The starting design is a nanobody of this sequence: QVQLQESGGGLVQPGGSLRLSCAASGTIFSSYVMGWYRQAPGKERELVASISKSDRKFYAESVEGRFTISRDNVKNTLYLQMNSLKPEDTAMYYCRDFDTQSWGQGTQVTVSS

Its target is the pre-16S rRNA-processing nuclease YqgF from Cyanophyceae: MIYLGFDPGQQKCGVAVMDDDRQLYHHAVVSTEDSLSEILMLCDRYKVEHLIMGDQTAAKTWYDRLKTTFPQLPLTLVDERNSSLEARERYWEMYPPRGLDRLIPKGLRQPEGPIDGIVAILLIERYWQGQISRRRF

This is the structural model for those sequences.
Amino acid sequence: MIYLGFDPGQQKCGVAVMDDDRQLYHHAVVSTEDSLSEILMLCDRYKVEHLIMGDQTAAKTWYDRLKTTFPQLPLTLVDERNSSLEARERYWEMYPPRGLDRLIPKGLRQPEGPIDGIVAILLIERYWQGQISRRRF
Amino acid sequence: QVQLQESGGGLVQPGGSLRLSCAASGTIFSSYVMGWYRQAPGKERELVASISKSDRKFYAESVEGRFTISRDNVKNTLYLQMNSLKPEDTAMYYCRDFDTQSWGQGTQVTVSS
């Protein structure tokens, strides 16, 4: 089964595409105004079968929009509390520091780019772990 | 409260070209995500092309390189230029506004020799 994770934001959104074997096909940060078009493209390209989204920033608006755009796809809200902190930790696992940067204490290191795409990966993983949002829309 | 009207369909031979138009009325056209869908007999409606608010364009694999989506914000019109048409492109073509979830009535495209 192919999943799309979506982390909505006010200015930028995270997207990720993964399968049941935890294979990552895509992750990116996209401007909020281009995010629907990106989701449309990814759903068509990868034959996505399930939409996963975070339950906080603009979640009601995006839930309604995605449900109407993709009425035949399952859409599940996932609890995204503390996902940004977890994504920062995950960033360094995915992109370990090199050279002298390895001497910088972990709490003082800064990712080179936006982590919202990693948040989208974490949302899919939280769905697999049963961390479903209790919010109802 | 966007109203959409497609035009430009018709009968064309394989390899031919058509340009579909979708006239929109309502709010500012350039603020919307828009796209073209098609539905062949006995099949589900499928996305053909979309255009984002910032003019980023997406095409289904089956039409990539042959179809071009564009819009004219002065005329409030969405276009689909269809080149190198194949019998498999035969379908009813629909315009969609994703912000209001509005659909047009459709225009028939038939590709046959």

Numbering runs sequentially along each chain, not by an antibody scheme. All structures and binding effects here are computed estimates that experiments would have to confirm.

The binder sits across two helical stretches of the target. On the first, CDR2 residues S52, S54 and R56 gather around target D34, R56 pairs with E38, K53 touches E33, and F58 rests on M41 and D44. Binder V33 and framework L47 meet target L36 and L40, respectively. CDR3 reaches the second stretch through R96, F98, D99 and Q101, which meet target R65, T68 and T69.

## Step 1: Two phenylalanines

Problem: What is the binding verdict on F to Y at position 58 and F to A at 98?

Solution: Unfavorable, with weaker binding predicted. Tyrosine adds a hydroxyl to the ring lying on target M41 and D44, while alanine removes the ring covering L36, L40 and T69. The variant has no reliable pose, so neither change can be singled out. The starting design stays.

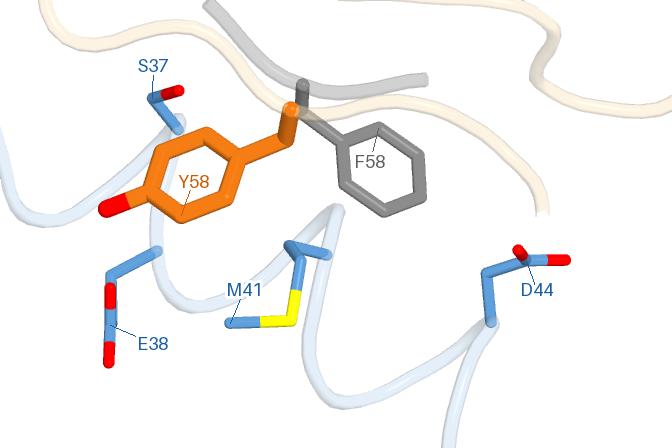
F to Y at 58 near target M41 and D44, with the old side chain gray, the new one orange and target residues blue. Throughout, dashed lines are the polar contacts of just the one model drawn; some don't hold up in repeat predictions, and the text doesn't count them.

## Step 2: CDR2 and CDR3 together

Problem: Are S to L at position 50, S to Y at 52, R to L at 96 and F to M at 98 harmful or helpful to the complex?

Solution: Harmful, as modelled. Binder S52 hydrogen-bonds to target D34, and R96 to the backbone of T68. Tyrosine puts its hydroxyl much farther out, and leucine's side chain cannot hydrogen-bond. Either might matter, but the placement is too uncertain to tell.

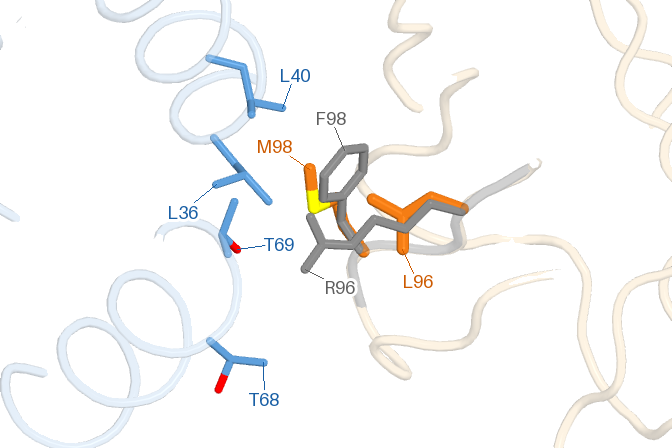
F to M at 98 and R to L at 96, overlaid on the earlier pose near target L36, L40, T68 and T69.

## Step 3: Charges

Problem: Do S to D at position 54, R to F at 56, F to Y at 58 and R to L at 96 favor or disfavor binding?

Solution: They are predicted to disfavor it. Aspartate replaces a hydrogen-bond partner of target D34 with a like charge, and phenylalanine cannot keep R56's salt bridge to E38. Both plausibly suit this acidic patch poorly, though no clear pose confirms it.

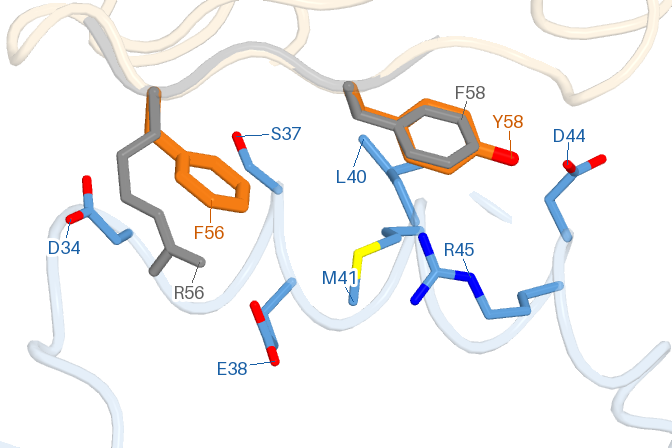
R to F at 56 and F to Y at 58, overlaid on the earlier pose near target D34, E38 and M41.

## Step 4: A hydroxyl and an amide

Problem: What is the verdict on F to Y at position 58 with Q to N at 101?

Solution: Unfavorable: binding is expected to weaken. Binder Q101 lies on target T68 and hydrogen-bonds to T69, and asparagine offers the same amide with less reach. Both changes are conservative, yet the binder finds no settled position, and the contacts do not explain why.

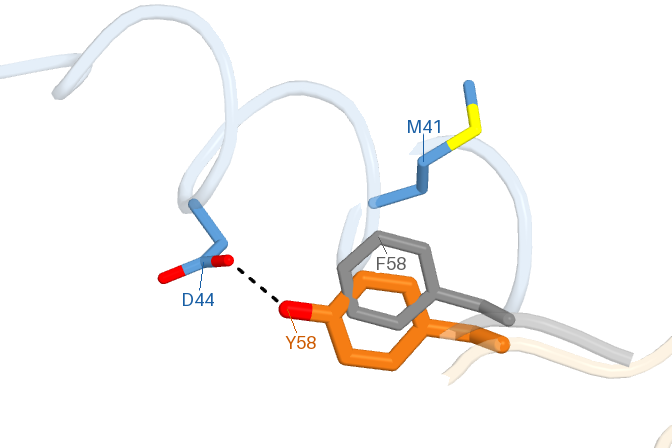
F to Y at 58 beside target M41 and D44.

## Step 5: Three serines and a ring

Problem: Do S to Y at position 50, S to R at 52, S to A at 54 and F to L at 98 harm or help?

Solution: The prediction is that they harm. Binder S50 only grazes target L40, while S52 and S54 hydrogen-bond to D34. Arginine complements that aspartate in charge but may be too long, and alanine lacks the hydroxyl. With the pose unresolved, these remain guesses.

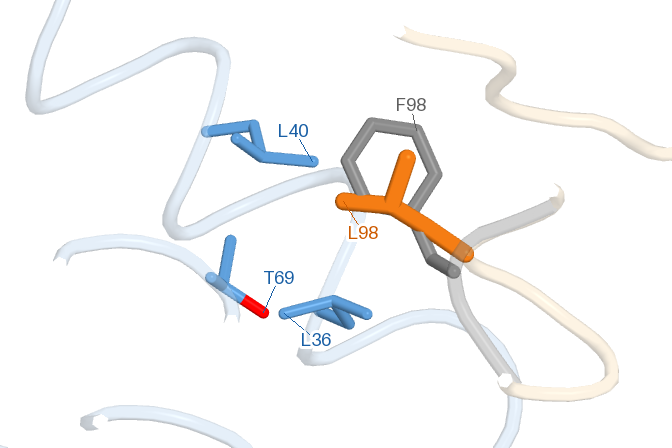
F to L at 98 near target L36, L40 and T69.

## Step 6: Across the loops

Problem: Is binding favored by M to L at position 34, R to Y at 56, F to Y at 58 and Q to N at 101?

Solution: It is disfavored in the model. Binder M34 has no lasting target contact, and tyrosine at 56 gives up the charge that pairs with target E38. No dependable pose emerges, and step 4's pair already fares worse without these additions.

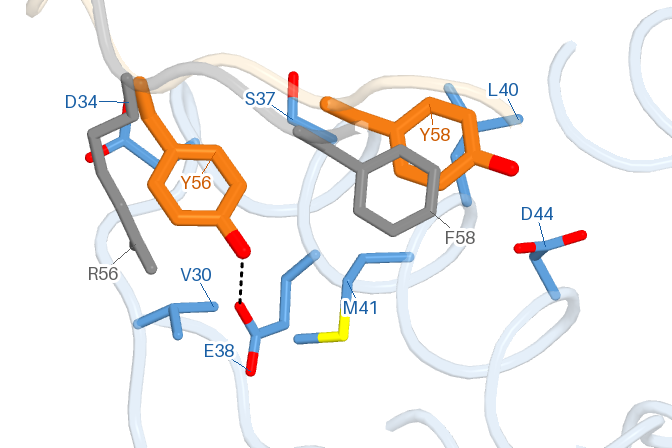
R to Y at 56 and F to Y at 58 near target D34, E38 and M41.

## Step 7: The ends of CDR3

Problem: How do we judge R to E at position 96 and Q to S at 101?

Solution: Unfavorably, since predicted binding is weaker. Glutamate cannot donate a hydrogen bond to target T68's backbone as arginine can, and serine may be too short to rest on T68. This is inference, as the binder cannot be placed with confidence.

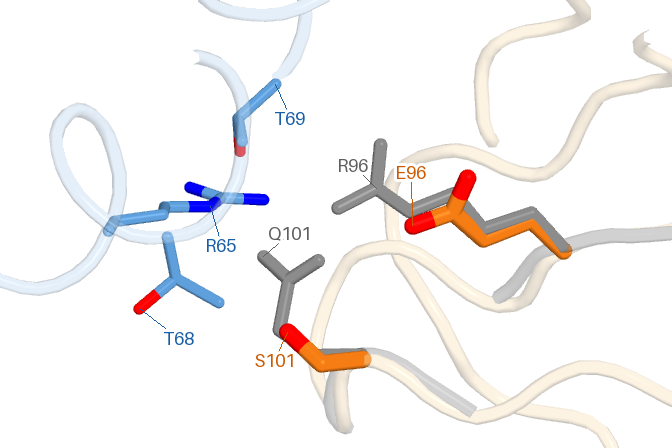
Q to S at 101 and R to E at 96, overlaid on the earlier pose near target R65, T68 and T69.

## Step 8: Longer side chains

Problem: Are S to M at position 50, I to Q at 51, S to R at 54 and D to W at 99 harmful or helpful?

Solution: They are computed to be harmful. Binder residues 50 and 51 only brush the target, but S54 bonds to target D34 and D99 forms a salt bridge with R65. Bulky, neutral tryptophan cannot keep that bridge, a possible cost that the uncertain pose leaves untested.

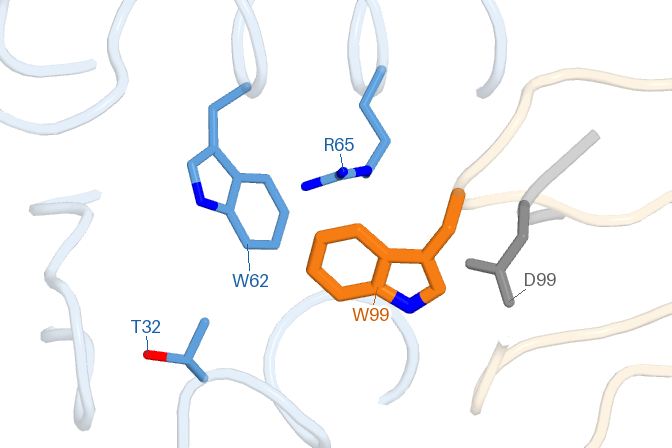
D to W at 99 near target T32, W62 and R65.

## Step 9: Four contact residues

Problem: Do R to Q at position 56, F to L at 58, F to W at 98 and D to E at 99 favor binding?

Solution: They disfavor it, by prediction. Glutamine drops the charge facing target E38, and leucine the ring on M41. Tryptophan adds bulk by L36 and L40, and glutamate lengthens R65's partner. No trustworthy pose separates these effects, and the starting design remains the best design so far.

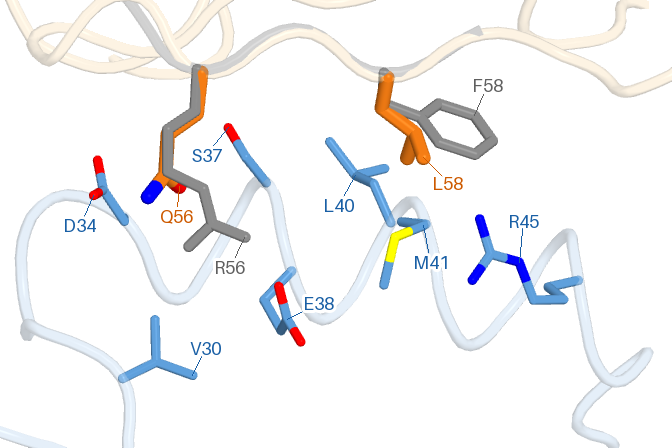
F to L at 58 and R to Q at 56, overlaid on the earlier pose near target D34, E38 and M41.

## Step 10: Shorter side chains

Problem: What is the verdict on F to A at position 98 with Q to N at 101?

Solution: Very favorable, with much stronger binding predicted. Both changes carry forward. Binder A98 gives up target L36 but still touches L40, and its backbone now hydrogen-bonds to T69. N101 stays on T68 without glutamine's bond to T69.

The rest of the interface shifts too. Binder V33 gains target S37, while L47 gains M41 and a backbone hydrogen bond to D44. Binder F58 leaves D44, R56 loses its salt bridge to E38, and R96 loses its bond to T68.

The smaller side chains may let the binder seat itself differently against the helices. Each fared worse when paired with Y58, in steps 1 and 4, but neither is tested alone, so the credit belongs to the pair.

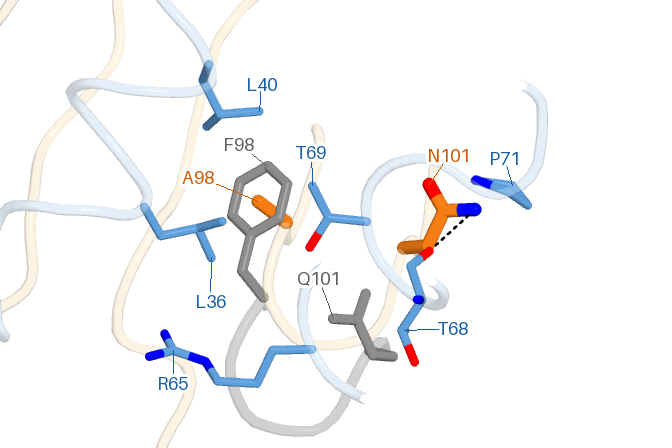
F to A at 98 and Q to N at 101 near target L36, L40, T68 and T69.

## Step 11: CDR1 and CDR2

Problem: On this new background, are S to D at position 30, Y to N at 32, I to N at 51 and F to Y at 58 harmful or helpful?

Solution: Helpful, according to the prediction, and all four join the best design so far. Binder residues 30 and 32 make no steady contact before or after, and 51 still only skims target S37.

By now the ring at 58 lies on target S37, E38 and M41. Tyrosine keeps that packing and adds a hydrogen bond to E38. This is the likeliest source of the gain, though it is not isolated. The same tyrosine appears in weaker variants earlier, so its value probably depends on the accompanying changes and how the ring sits.

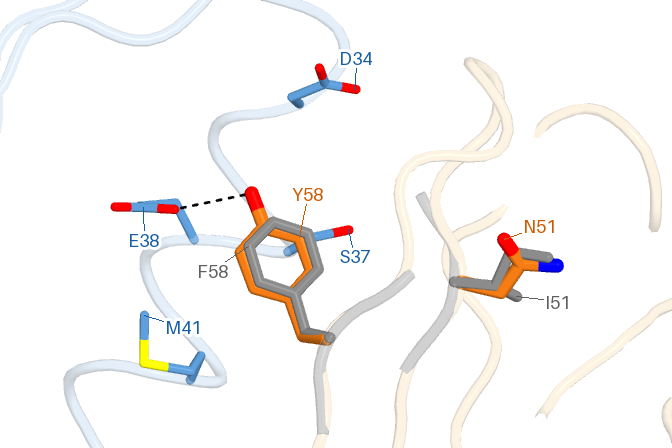
F to Y at 58 and I to N at 51 near target D34, S37, E38 and M41.

## Step 12: Two new rings

Problem: Do V to P at position 33 and N to F at 101 favor or disfavor binding?

Solution: They strongly disfavor it in the model. Binder V33 rests on target L36 and S37, and N101 on T68. Proline constrains the backbone, and phenylalanine may crowd CDR3, but no credible pose shows either effect.

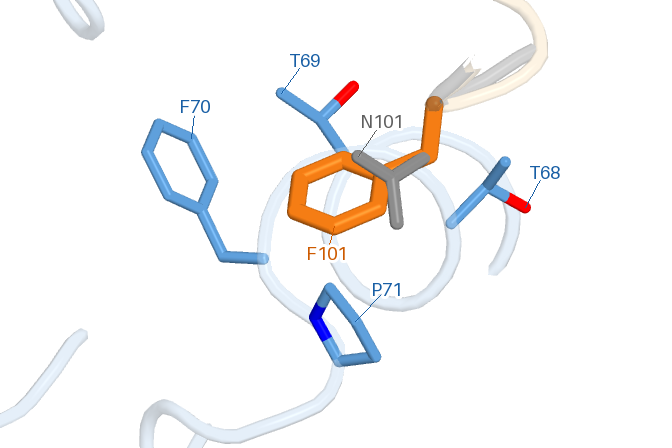
N to F at 101, overlaid on the earlier pose near target T68, T69, F70 and P71.

## Step 13: Neighbors in CDR3

Problem: What is the verdict on A to Y at position 98 and D to E at 99?

Solution: Very unfavorable, with far weaker binding expected. A ring at 98 could obstruct the backbone's approach to target T69, and glutamate may overshoot R65 despite its matching charge. The binder's placement is too doubtful to decide between them.

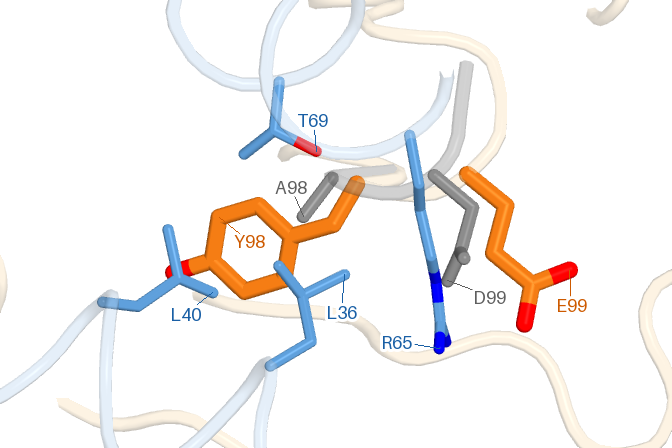
A to Y at 98 and D to E at 99, overlaid on the earlier pose near target L40, R65 and T69.

## Step 14: CDR1 and CDR3

Problem: Do V to G at position 33, R to Y at 96, T to R at 100 and N to V at 101 harm or help?

Solution: They are predicted to do great harm. Glycine removes the side chain covering target L36 and S37. Tyrosine replaces R96, now bonded to T69's backbone, while 100 and 101 alter the surface facing T68. Lacking a firm pose, we cannot divide the blame.

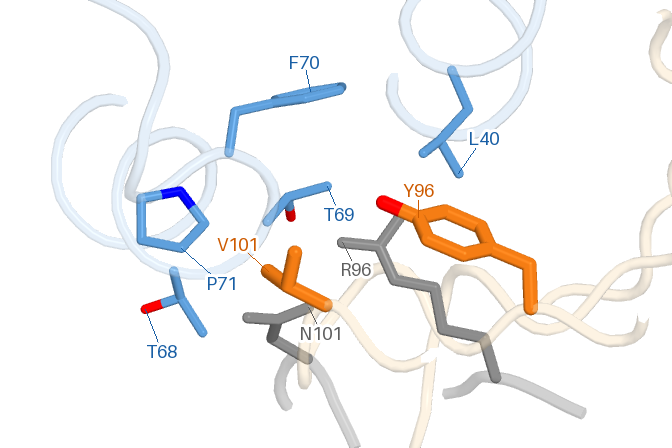
N to V at 101 and R to Y at 96 near target L40, T68 and T69.

## Step 15: Revisiting 58 and 101

Problem: Is binding favored by Y to M at position 58, R to G at 96, T to L at 100 and N to Q at 101?

Solution: It is heavily disfavored, as computed. Methionine lacks the hydroxyl that binds target E38, and glycine has no side chain to reach T69. Position 100 scarcely meets T68, and 101 regains its original length. The pose is again unreliable, so the cause stays open.

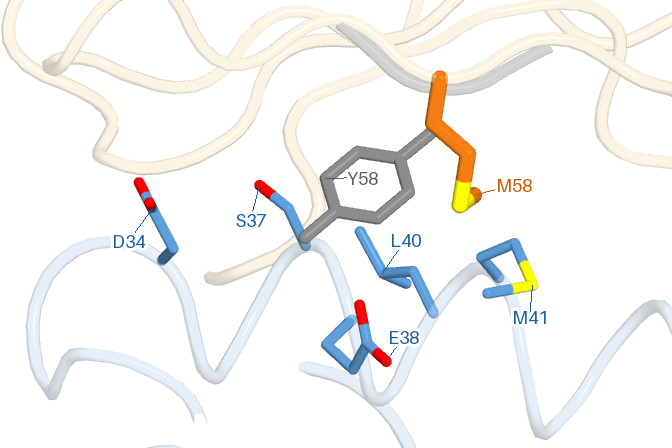
Y to M at 58, overlaid on the earlier pose near target S37, E38 and M41.

## Step 16: Proline and leucine

Problem: How do V to P at position 33 and D to L at 99 fare?

Solution: Unfavorably, with weaker predicted binding. Binder P33 keeps target L36 but loses S37. L99 lies against R65 without a salt bridge, and a new backbone hydrogen bond from binder S54 to target D34 apparently fails to compensate. Since proline permits a pose here, step 12's larger loss may owe more to its phenylalanine.

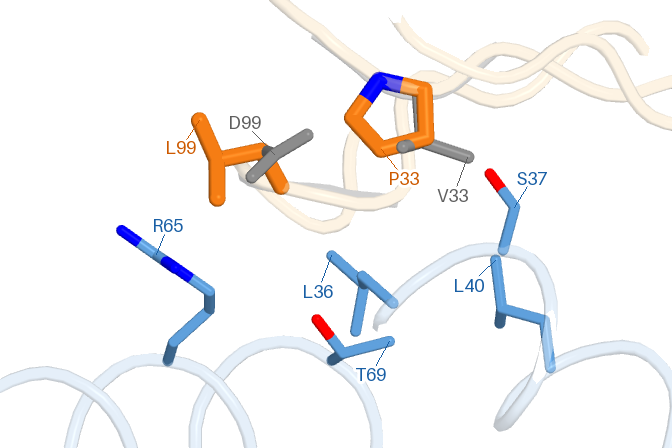
D to L at 99 and V to P at 33 near target L36, S37 and R65.

## What the target wants

The best design overall comes from step 11 and is predicted to bind far better than the start, with a confidently modelled interface: QVQLQESGGGLVQPGGSLRLSCAASGTIFDSNVMGWYRQAPGKERELVASNSKSDRKYYAESVEGRFTISRDNVKNTLYLQMNSLKPEDTAMYYCRDADTNSWGQGTQVTVSS

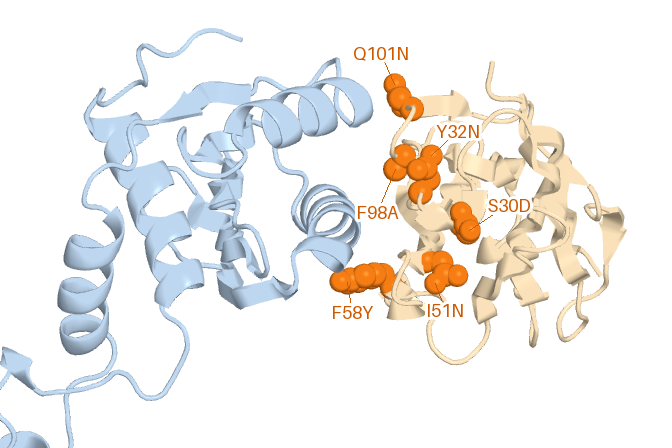
The final complex, with the target pale blue, the binder pale orange and side chains that differ from the start as orange spheres.

Along the first helical stretch, the predictions favor small hydroxyl side chains at binder positions 52 and 54 for target D34, with R56 packed alongside. They favor valine at 33 on L36 and S37, and leucine at 47 on M41 and D44. Tyrosine at 58 covers M41 and bonds to E38 once CDR3 carries its two smaller residues.

In CDR3 they favor alanine at 98, touching target L40 and bonding through its backbone to T69, together with asparagine at 101 on T68. Arginine at 96 supplies a hydrogen bond to T69's backbone, and aspartate at 99 supplies the charge for R65.

The predictions argue against putting large rings into this compact CDR3, replacing V33, R96 or D99, or disturbing the serines at target D34. Because every step combines changes, these cautions apply most firmly to the combinations tried.